The binder covered a largely helical face of the target, a RidA family protein from Nocardioides, where two alanine-rich stretches of helix were bordered by charged side chains. The binder was a nanobody (VHH) of 121 residues. All structures and changes in binding described here came from computation, and none was checked by experiment.

Target sequence: MEKKAFGPASPAPYSGGVISGDLVFVSGQVGKDPESGETAESVADQTAAALENLKAVLADAGLDLGDVVKTTVFLTDVTTIDEMNAVYRAAFPEPLPCRSTIGVAGLPAPEFKVEIEAVARARS

Starting nanobody sequence: QVQLVESGGGLVQAGGSLRLSCTASGYTGIPKLMAWYRQAPGKERELVAAILSDGFTLYADSVKGRFTISRDNTKNTVSLQMDSLKPEDTAVYYCNALVYDESRKKFVFFWGQGTQVTVSS

Structure prediction before any mutation:
């Protein structure tokens, strides 16, 4: 099966999403509102926005958060993990995806505090 | 429109107790998450405690065993019982709630205006 890119057109050197067989890969989503361009201050607000951005990309493939099987969460301050978890737990239905959570030195812009990438399974 | 109104702040001596309350009005559903944050002067706002609609709770390490969060889904009210207060707990306390915003068609947080808690030694 050939891989197939989807997601919004962009001059950036990566795809928003890629379908390969039964798996759907979604690029990392930051807590920036794509319409207004705004990024809220709190990790809670940025996590909610990142998850809404993830939902929007998944919707382009006919999927939702319930189809996600793996996430990776990047935090610029890993001590905020509990704040991120509260929002994350509220968003995903059971069974929960498997997850890595990692503290990083930085994200693409200094205001970004959280980034979430995901792997989903296509529906049959 | 969703509004959150905090109450119960004030001045208390170290070792004392306060109970904060916050009601989310203007929302007909049940918020997925309600939480208390605090911000001391010159510091970043930090999570104190959170409670999900299913009753799952989460606490900052600095308040575990001293603070208790609870919610009443019939009134969309969240409360924070603060016992064994320390001067380090002095801050403005904010509540927030994660709700579905029909106009934006996404989940967003709404924040209260804050209530001052001052703990004297």
């Amino acid at each position: 099966m050939e891989k197939k890119a989807f997601g919004p057109a962009s001059p950036a050197p990566y795809s928003g999403g890629v379908i390969s067989g039964d798996l759907v890969f979604v690029s990392g989503q930051v807590g920036k509102d794509p319409e207004s361009g705004e990024t809220a201050e709190s990790v809670a607000d940025q996590t909610a926005a990142a998850l809404e951005n993830l939902k929007a990309v998944l919707a382009d493939a006919g999927l939702d958060l319930g189809d996600v099987v793996k996430t990776t969460v990047f935090l610029t301050d890993v001590t905020t993990i509990d704040e991120m978890n509260a929002v994350y737990r509220a968003a995903f239905p059971e069974p929960l995806p498997c997850r890595s959570t990692i503290g990083v030195a930085g994200l693409p812009a200094p205001e970004f505090k959280v980034e979430i990438e995901a792997v989903a399974r296509a529906r049959s | 429109q969703v509004q959150l109104v905090e109450s119960g702040g004030g001045l208390v001596q170290a070792g004392g107790s306060l109970r904060l309350s916050c009601t989310a009005s203007g929302y007909t559903g049940i918020p997925k998450l309600m939480a208390w944050y605090r911000q001391a002067p010159g510091k970043e706002r930090e999570l104190v405690a959170a409670i999900l609609s299913d009753g799952f709770t989460l606490y900052a390490d600095s308040v575990k065993g001293r603070f208790t969060i609870s919610r009443d889904n019939t009134k969309n009210t969240v409360s924070l019982q603060m016992d064994s207060l320390k001067p380090e707990d002095t801050a403005v306390y904010y509540c927030n709630a994660l709700v579905y915003d029909e106009s934006r068609k996404k989940f967003v947080f709404f924040w209260g205006q804050g209530t001052q808690v001052t703990v004297s030694s």

Residues are numbered sequentially along each chain, not by an antibody scheme. Every mutation was in the nanobody, and each mutant was built from and compared with the parent, meaning the best design up to that point.

## Mutant 1

The mutations p.Pro31Phe + p.Lys105Arg changed a CDR1 proline with no steady target contact and a CDR3 lysine that grazed target Glu52. Were the binder to take them on, the predicted result would be an improvement in binding, and this mutant became the parent.

Neither new residue gained a contact. Elsewhere, binder Leu47 shifted from target Glu83 to Asp82, binder Leu58 shifted from target Asp82 to Asn85, and binder Tyr37 lost its hydrogen bond to target Glu83. Binder Asp54 also came near the like-charged target Glu94. These shifts did not clearly explain the gain.

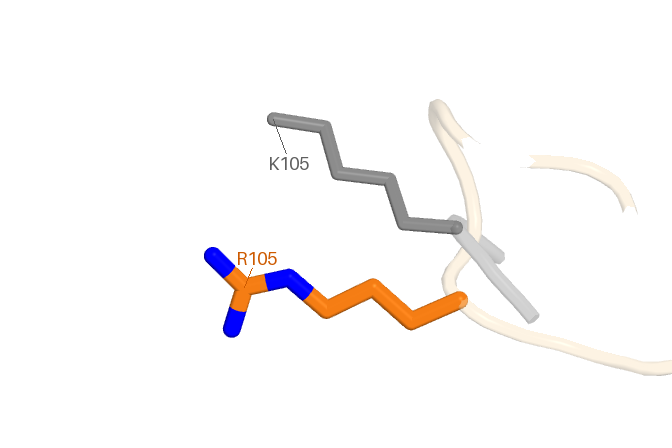
Close-up of p.Lys105Arg, with the old side chain gray, the new one orange and blue reserved for target residues, none of which is near enough to be drawn. Throughout, dashed lines are the polar contacts of just the one model drawn; a bond that most other predictions lack is treated as absent in the text.

## Mutant 2

In p.Lys32Trp + p.Phe109Leu, the CDR1 lysine had rested on target Ala90, and the CDR3 phenylalanine on target Ala44, Asp45, Ala48 and Val87. The complex was predicted to bind far less tightly than the parent's.

No reliable binding arrangement emerged. Alanines leave a shallow surface that a flat ring covers well, so leucine may have covered too little, although the bulky tryptophan could also have been responsible.

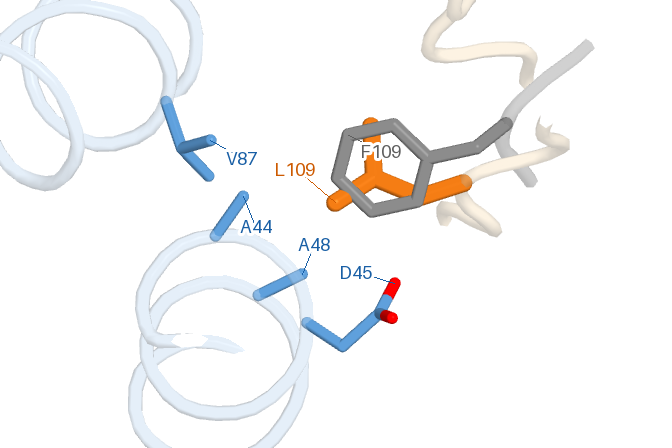
Close-up of p.Phe109Leu with target Ala44, Asp45, Ala48 and Val87.

## Mutant 3

Before p.Leu52Glu + p.Phe107Leu, the CDR2 leucine lay against target Arg89 and Ala90. The CDR3 phenylalanine contacted target Ala48, Glu52 and Ala91, with a backbone hydrogen bond to that glutamate. This variant was computed to be a much worse binder than the parent.

It could not be placed on the target with confidence. Glutamate might have paired with the arginine, but burying a charge against alanine is costly, and the lost ring probably added to the penalty.

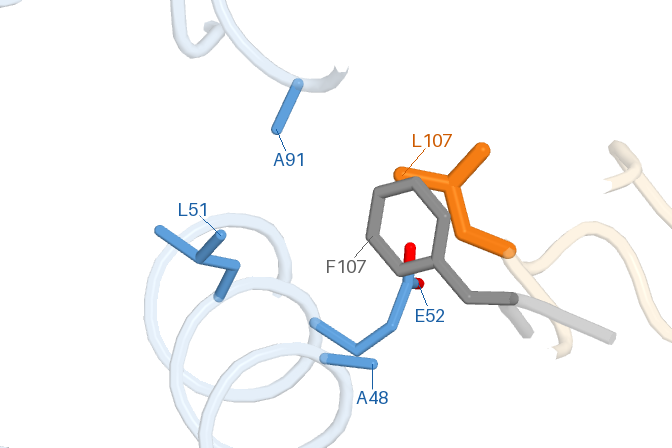
Close-up of p.Phe107Leu with target Ala48, Leu51, Glu52 and Ala91.

## Mutant 4

The pair p.Asp54Trp + p.Phe56Tyr altered CDR2 around target Arg89, which formed a salt bridge with the aspartate and lay against the phenylalanine. If these mutations were made, binding was expected to be severely compromised.

Tyr56 kept the packing, but Trp54 only brushed the arginine, and binder Lys32 left target Ala90. Losing the salt bridge likely outweighed any relief from removing a negative charge near target Glu94.

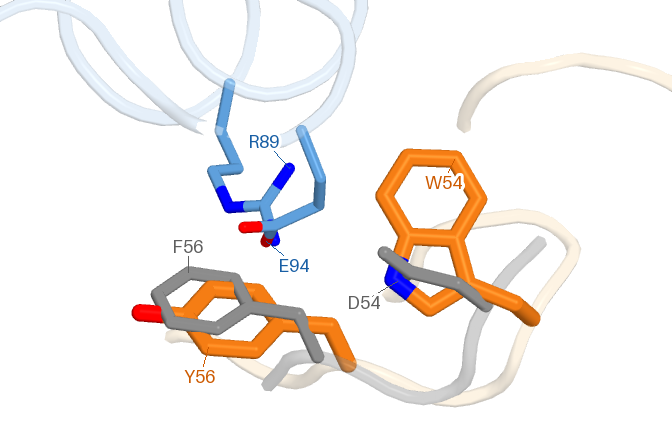
Close-up of p.Asp54Trp + p.Phe56Tyr with target Arg89 and Glu94.

## Mutant 5

All three CDRs changed in p.Leu33Thr + p.Leu58Arg + p.Tyr100Leu. Binder Leu33 had touched target Ala86, binder Leu58 target Asn85 and Ala86, and binder Tyr100 target Lys55. The predicted result was a large loss of binding.

The modelled complex was uncertain. Replacing both leucines over the alanine with polar residues plausibly spoiled a hydrophobic contact, but that could not be separated from the tyrosine's removal.

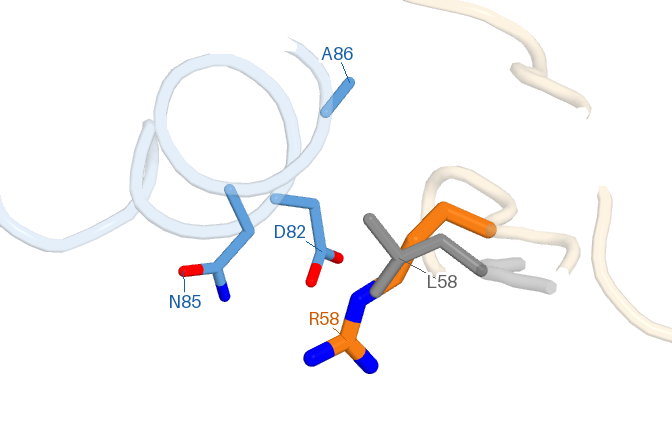
Close-up of p.Leu58Arg with target Asp82, Asn85 and Ala86.

## Mutant 6

With p.Arg105Leu + p.Phe109Tyr, CDR3 exchanged the arginine that skimmed target Glu52 and the phenylalanine over target Ala44, Asp45, Ala48 and Val87. The modelled complex bound far less tightly than the parent's.

No dependable pose was found. Tyrosine adds only a hydroxyl, but a snug, mostly nonpolar site may have offered it neither room nor a partner. The lost positive charge near an acidic surface may also have mattered.

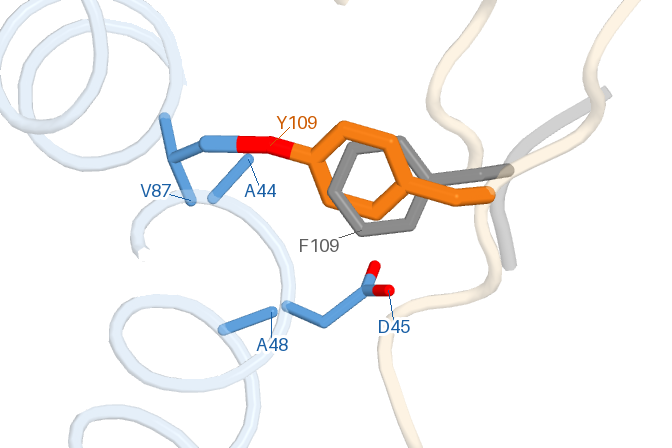
Close-up of p.Phe109Tyr with target Ala44, Asp45, Ala48 and Val87.

## Mutant 7

The set p.Tyr59His + p.Leu98Ile + p.Phe109Trp combined two peripheral positions with a central one. Binder Tyr59 had grazed target Asp82, binder Leu98 had grazed target Val87 and Ala90, and binder Phe109 covered the patch around target Ala48. This variant was predicted to be a far worse binder than the parent.

Its position on the target was unresolved. The larger indole ring may have fitted poorly, though either accompanying mutation could have contributed.

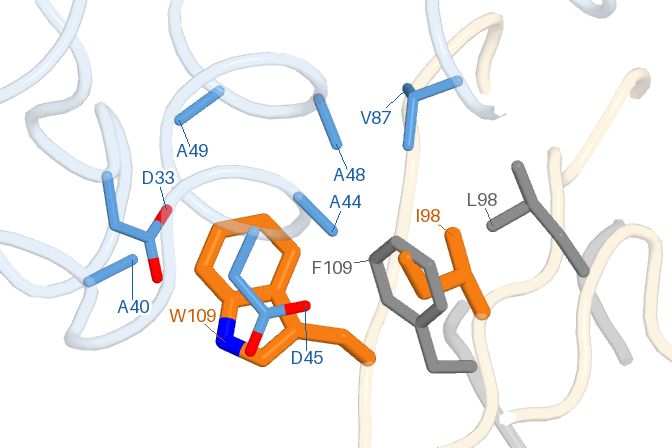
Close-up of p.Phe109Trp + p.Leu98Ile with target residues including Ala44, Asp45, Ala48 and Val87.

## Mutant 8

Tyrosines entered through p.Leu52Tyr + p.Phe107Tyr, replacing the leucine on target Arg89 and Ala90 and the phenylalanine on target Ala48, Glu52 and Ala91. With these mutations, modelled binding was badly compromised.

There was no trustworthy complex to inspect. Both substitutions added size and a polar group against alanines, where the target's helix backbone probably left little space.

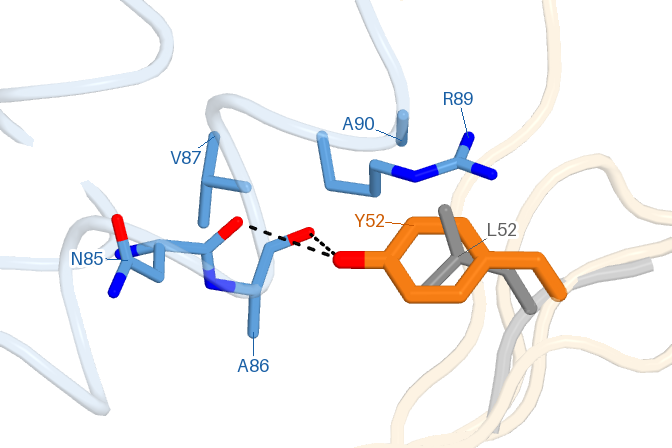
Close-up of p.Leu52Tyr with target Asn85, Ala86, Val87, Arg89 and Ala90.

## Mutant 9

The mutations p.Leu33Ile + p.Leu98Tyr + p.Phe107Leu affected the leucine on target Ala86, the leucine near target Val87 and Ala90, and the phenylalanine between target Ala48 and Ala91. Were the binder to adopt them, the expected result would be a steep loss of binding.

Again the pose was uncertain. Leu107 also appeared in mutant 3, which made the missing ring a reasonable suspect, but it was never tested alone.

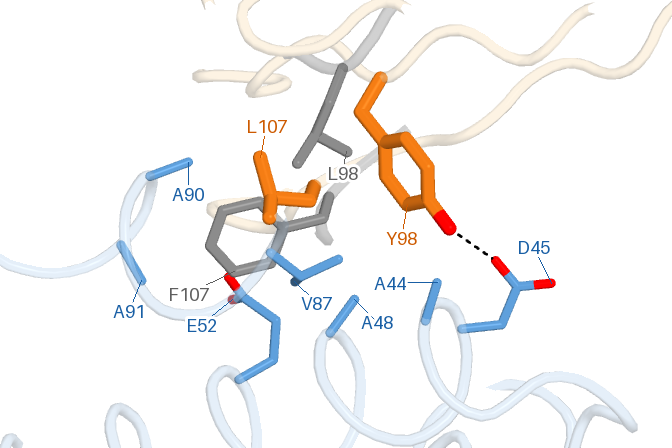
Close-up of p.Phe107Leu + p.Leu98Tyr with target residues including Ala48, Glu52, Val87, Ala90 and Ala91.

## Mutant 10

In p.Phe107Ile + p.Phe109Met, aliphatic chains replaced both CDR3 rings that met at target Ala48. The complex was computed to bind much less tightly than the parent's.

Ile107 kept its packing and backbone hydrogen bond with target Glu52 but lost target Ala48 and Ala91, while Met109 lost target Asp45. Binder Lys106 also gave up a salt bridge to target Asp33. New contacts, including a salt bridge from binder Glu44 to target Lys113, did not compensate. Hydrophobicity without the rings' shape appeared insufficient.

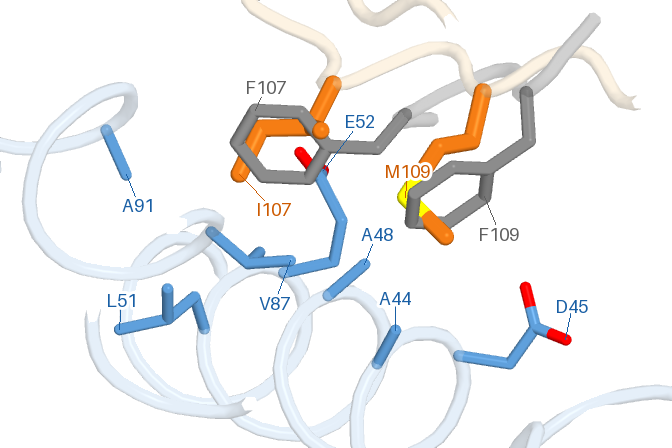
Close-up of p.Phe107Ile + p.Phe109Met with target residues including Ala44, Asp45, Ala48, Glu52 and Ala91.

## Mutant 11

The pair p.Leu52Tyr + p.Asp54Tyr replaced the leucine against target Arg89 and Ala90 and the aspartate paired with that arginine. The variant was a far worse predicted binder than the parent.

No convincing pose resulted. The mutations removed the arginine's charged partner and may have crowded CDR2, consistent with mutants 4 and 8.

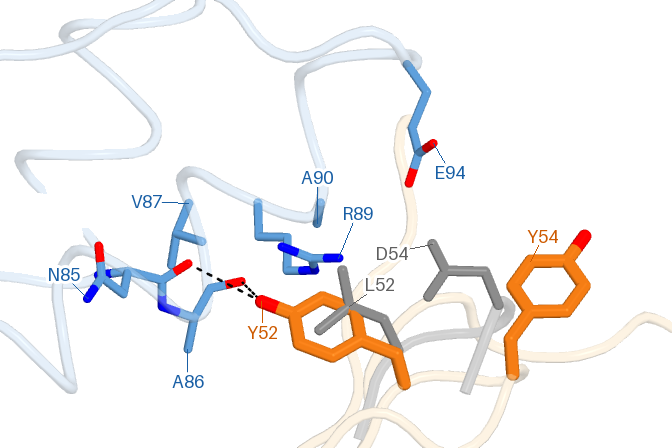
Close-up of p.Leu52Tyr + p.Asp54Tyr with target residues including Ala86, Arg89, Ala90 and Glu94.

## Mutant 12

Before p.Leu58Tyr + p.Tyr100Arg, the leucine sat on target Asn85 and Ala86, and the tyrosine on target Lys55. If these mutations were made, binding was predicted to be heavily compromised.

Tyr58 extended its contacts to target Arg89. Arg100 formed a salt bridge with target Glu52 but lay against the like-charged target Lys55, and binder Lys106 stopped packing on the glutamate. Repulsion, competition for that glutamate or the bulk of Tyr58 may have outweighed the added contacts.

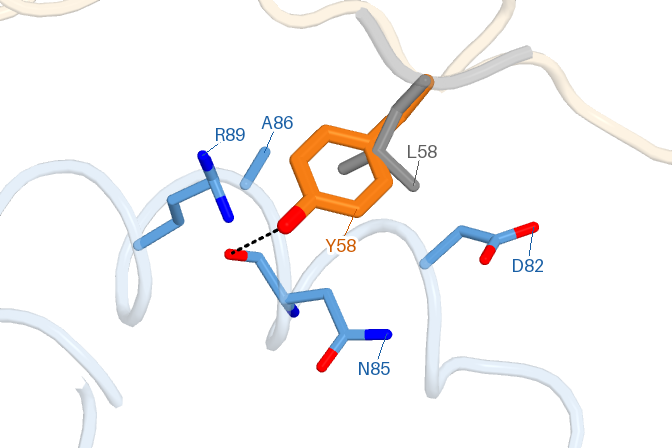
Close-up of p.Leu58Tyr with target Asp82, Asn85, Ala86 and Arg89.

## Mutant 13

The mutations p.Phe56Tyr + p.Leu58Ile changed the ring on target Arg89 and the leucine on target Asn85 and Ala86. Were the binder to carry them, the computed result would be improved binding, so this mutant became the parent.

Tyr56 stayed on the arginine, while Ile58 kept the leucine's contacts and added target Asp82. Its different branching may have suited the helix better, though neither mutation was isolated. The tolerance of Tyr56 here pointed to p.Asp54Trp as the likelier problem in mutant 4.

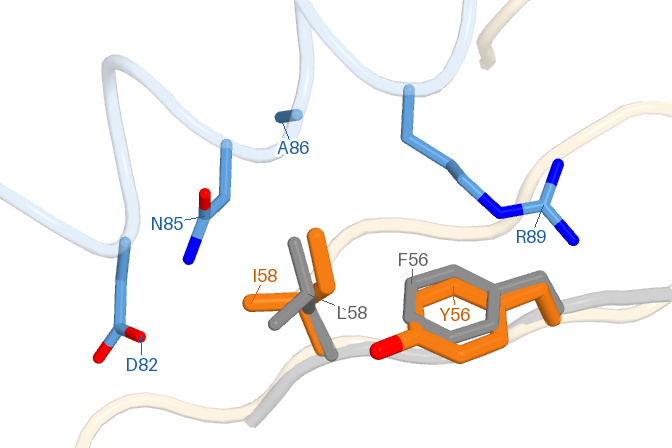
Close-up of p.Leu58Ile + p.Phe56Tyr with target Asp82, Asn85, Ala86 and Arg89.

## Mutant 14

The set p.Lys32Gln + p.Tyr56Val + p.Phe107Asp replaced the lysine on target Ala90, the tyrosine on target Arg89 and the phenylalanine on target Ala48, Glu52 and Ala91. The complex was expected to bind far less tightly than the parent's.

The binder had no well-defined placement. Two aromatic contacts were removed together, and aspartate would have put a negative charge on a nonpolar patch beside a glutamate, probably a poor match.

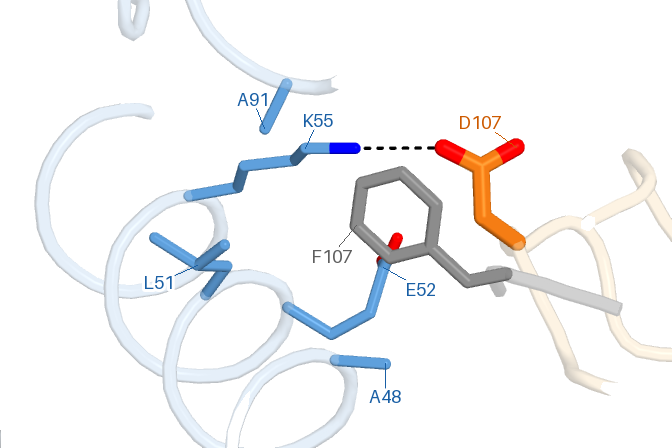
Close-up of p.Phe107Asp with target Ala48, Leu51, Glu52, Lys55 and Ala91.

## Mutant 15

Two lysines changed in p.Lys32His + p.Lys106Arg. The first had touched target Ala90, and the second formed salt bridges with target Asp33 and Glu52. This variant was modelled as a much worse binder than the parent.

His32 made only a glancing contact with the alanine, whereas Arg106 kept the salt bridges and added one to target Glu35. The contacts did not explain so large a drop.

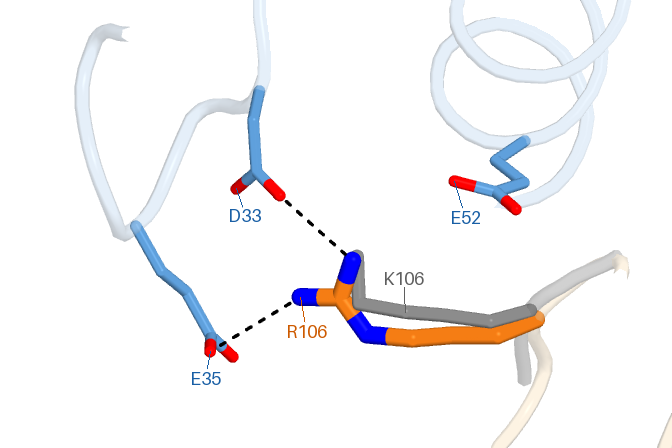
Close-up of p.Lys106Arg with target Asp33, Glu35 and Glu52.

## Mutant 16

In p.Leu52Thr + p.Tyr59Thr + p.Val108Ile, the leucine had contacted target Arg89 and Ala90, the tyrosine had skimmed target Asp82, and the valine had no lasting target contact. With these mutations, predicted binding was improved, and the mutant became the parent.

Each new residue had the same contacts as its predecessor, but binder Leu33 took over from binder Lys32 on target Ala90. Compact, uncharged threonine may have suited position 52 better than glutamate or tyrosine had, although the gain could not be assigned to one mutation.

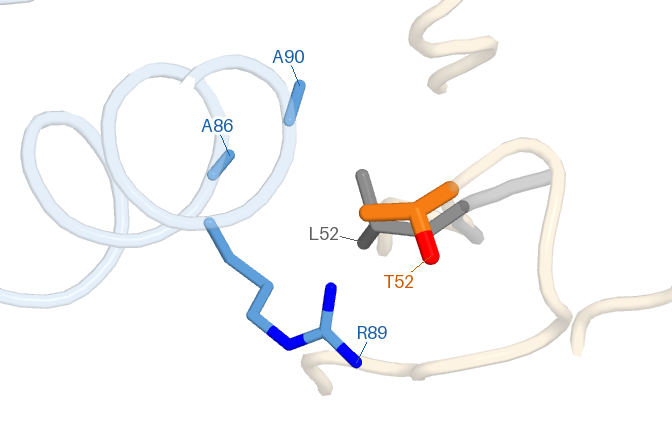
Close-up of p.Leu52Thr with target Ala86, Arg89 and Ala90.

## Mutant 17

The pair p.Asp54Glu + p.Phe109Trp enlarged the aspartate paired with target Arg89 and the ring over target Ala44, Asp45, Ala48 and Val87. Were the binder to take on both, the predicted result would be a loss of binding, so the parent was retained.

Glu54 kept the charge but lost the salt bridge, suggesting that side-chain length mattered. Trp109 hydrogen-bonded to target Asp45 but no longer covered target Ala48, which may have been a poor trade.

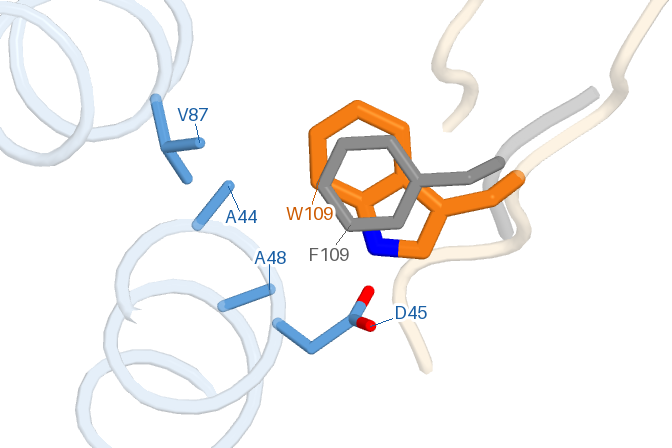
Close-up of p.Phe109Trp with target Ala44, Asp45, Ala48 and Val87.

## The final design

Mutant 16 was the best overall, with a confidently modelled interface and far better predicted binding than the start. It carried p.Pro31Phe + p.Leu52Thr + p.Phe56Tyr + p.Leu58Ile + p.Tyr59Thr + p.Lys105Arg + p.Val108Ile.

Final nanobody sequence: QVQLVESGGGLVQAGGSLRLSCTASGYTGIFKLMAWYRQAPGKERELVAAITSDGYTITADSVKGRFTISRDNTKNTVSLQMDSLKPEDTAVYYCNALVYDESRRKFIFFWGQGTQVTVSS

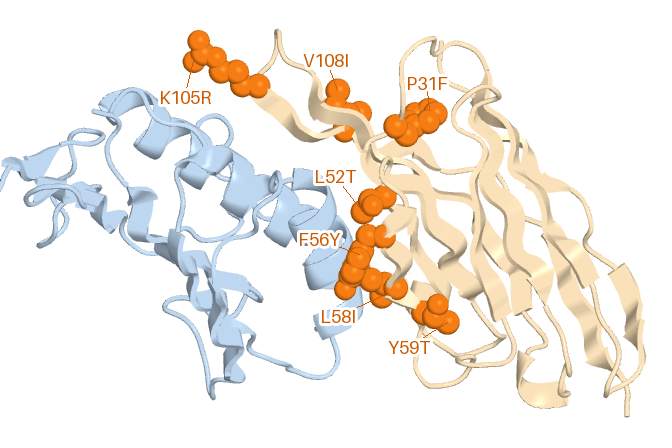
The whole final complex, with the target pale blue, the binder pale orange and the side chains that differ from the start as orange spheres.

## What the target wants from a binder

The predictions favored phenylalanine at binder positions 107 and 109. The first covered target Ala48, Leu51, Glu52 and Ala91, and the second target Ala44, Asp45, Ala48 and Val87. Every mutant that replaced either ring fared worse, although each carried other mutations too.

Around target Arg89, the predictions favored aspartate at binder position 54 for the salt bridge, an aromatic ring at 56 and a compact, uncharged residue at 52. Modest aliphatic chains, binder Leu33, Leu47 and Ile58, covered the helix from target Asp82 to Ala90. Binder Lys106 paired with target Asp33 and Glu52, and binder Tyr100 lay against target Lys55.

The computed outcomes argued against charged or bulky residues at binder positions 52 and 58, a longer side chain at 54 and a positive charge at 100. Mutants that replaced binder Lys32 also did poorly, for unclear reasons. Extra salt bridges did not ensure better predicted binding, and the gains came from mutants that left both phenylalanines and Asp54 in place while adjusting the residues around them.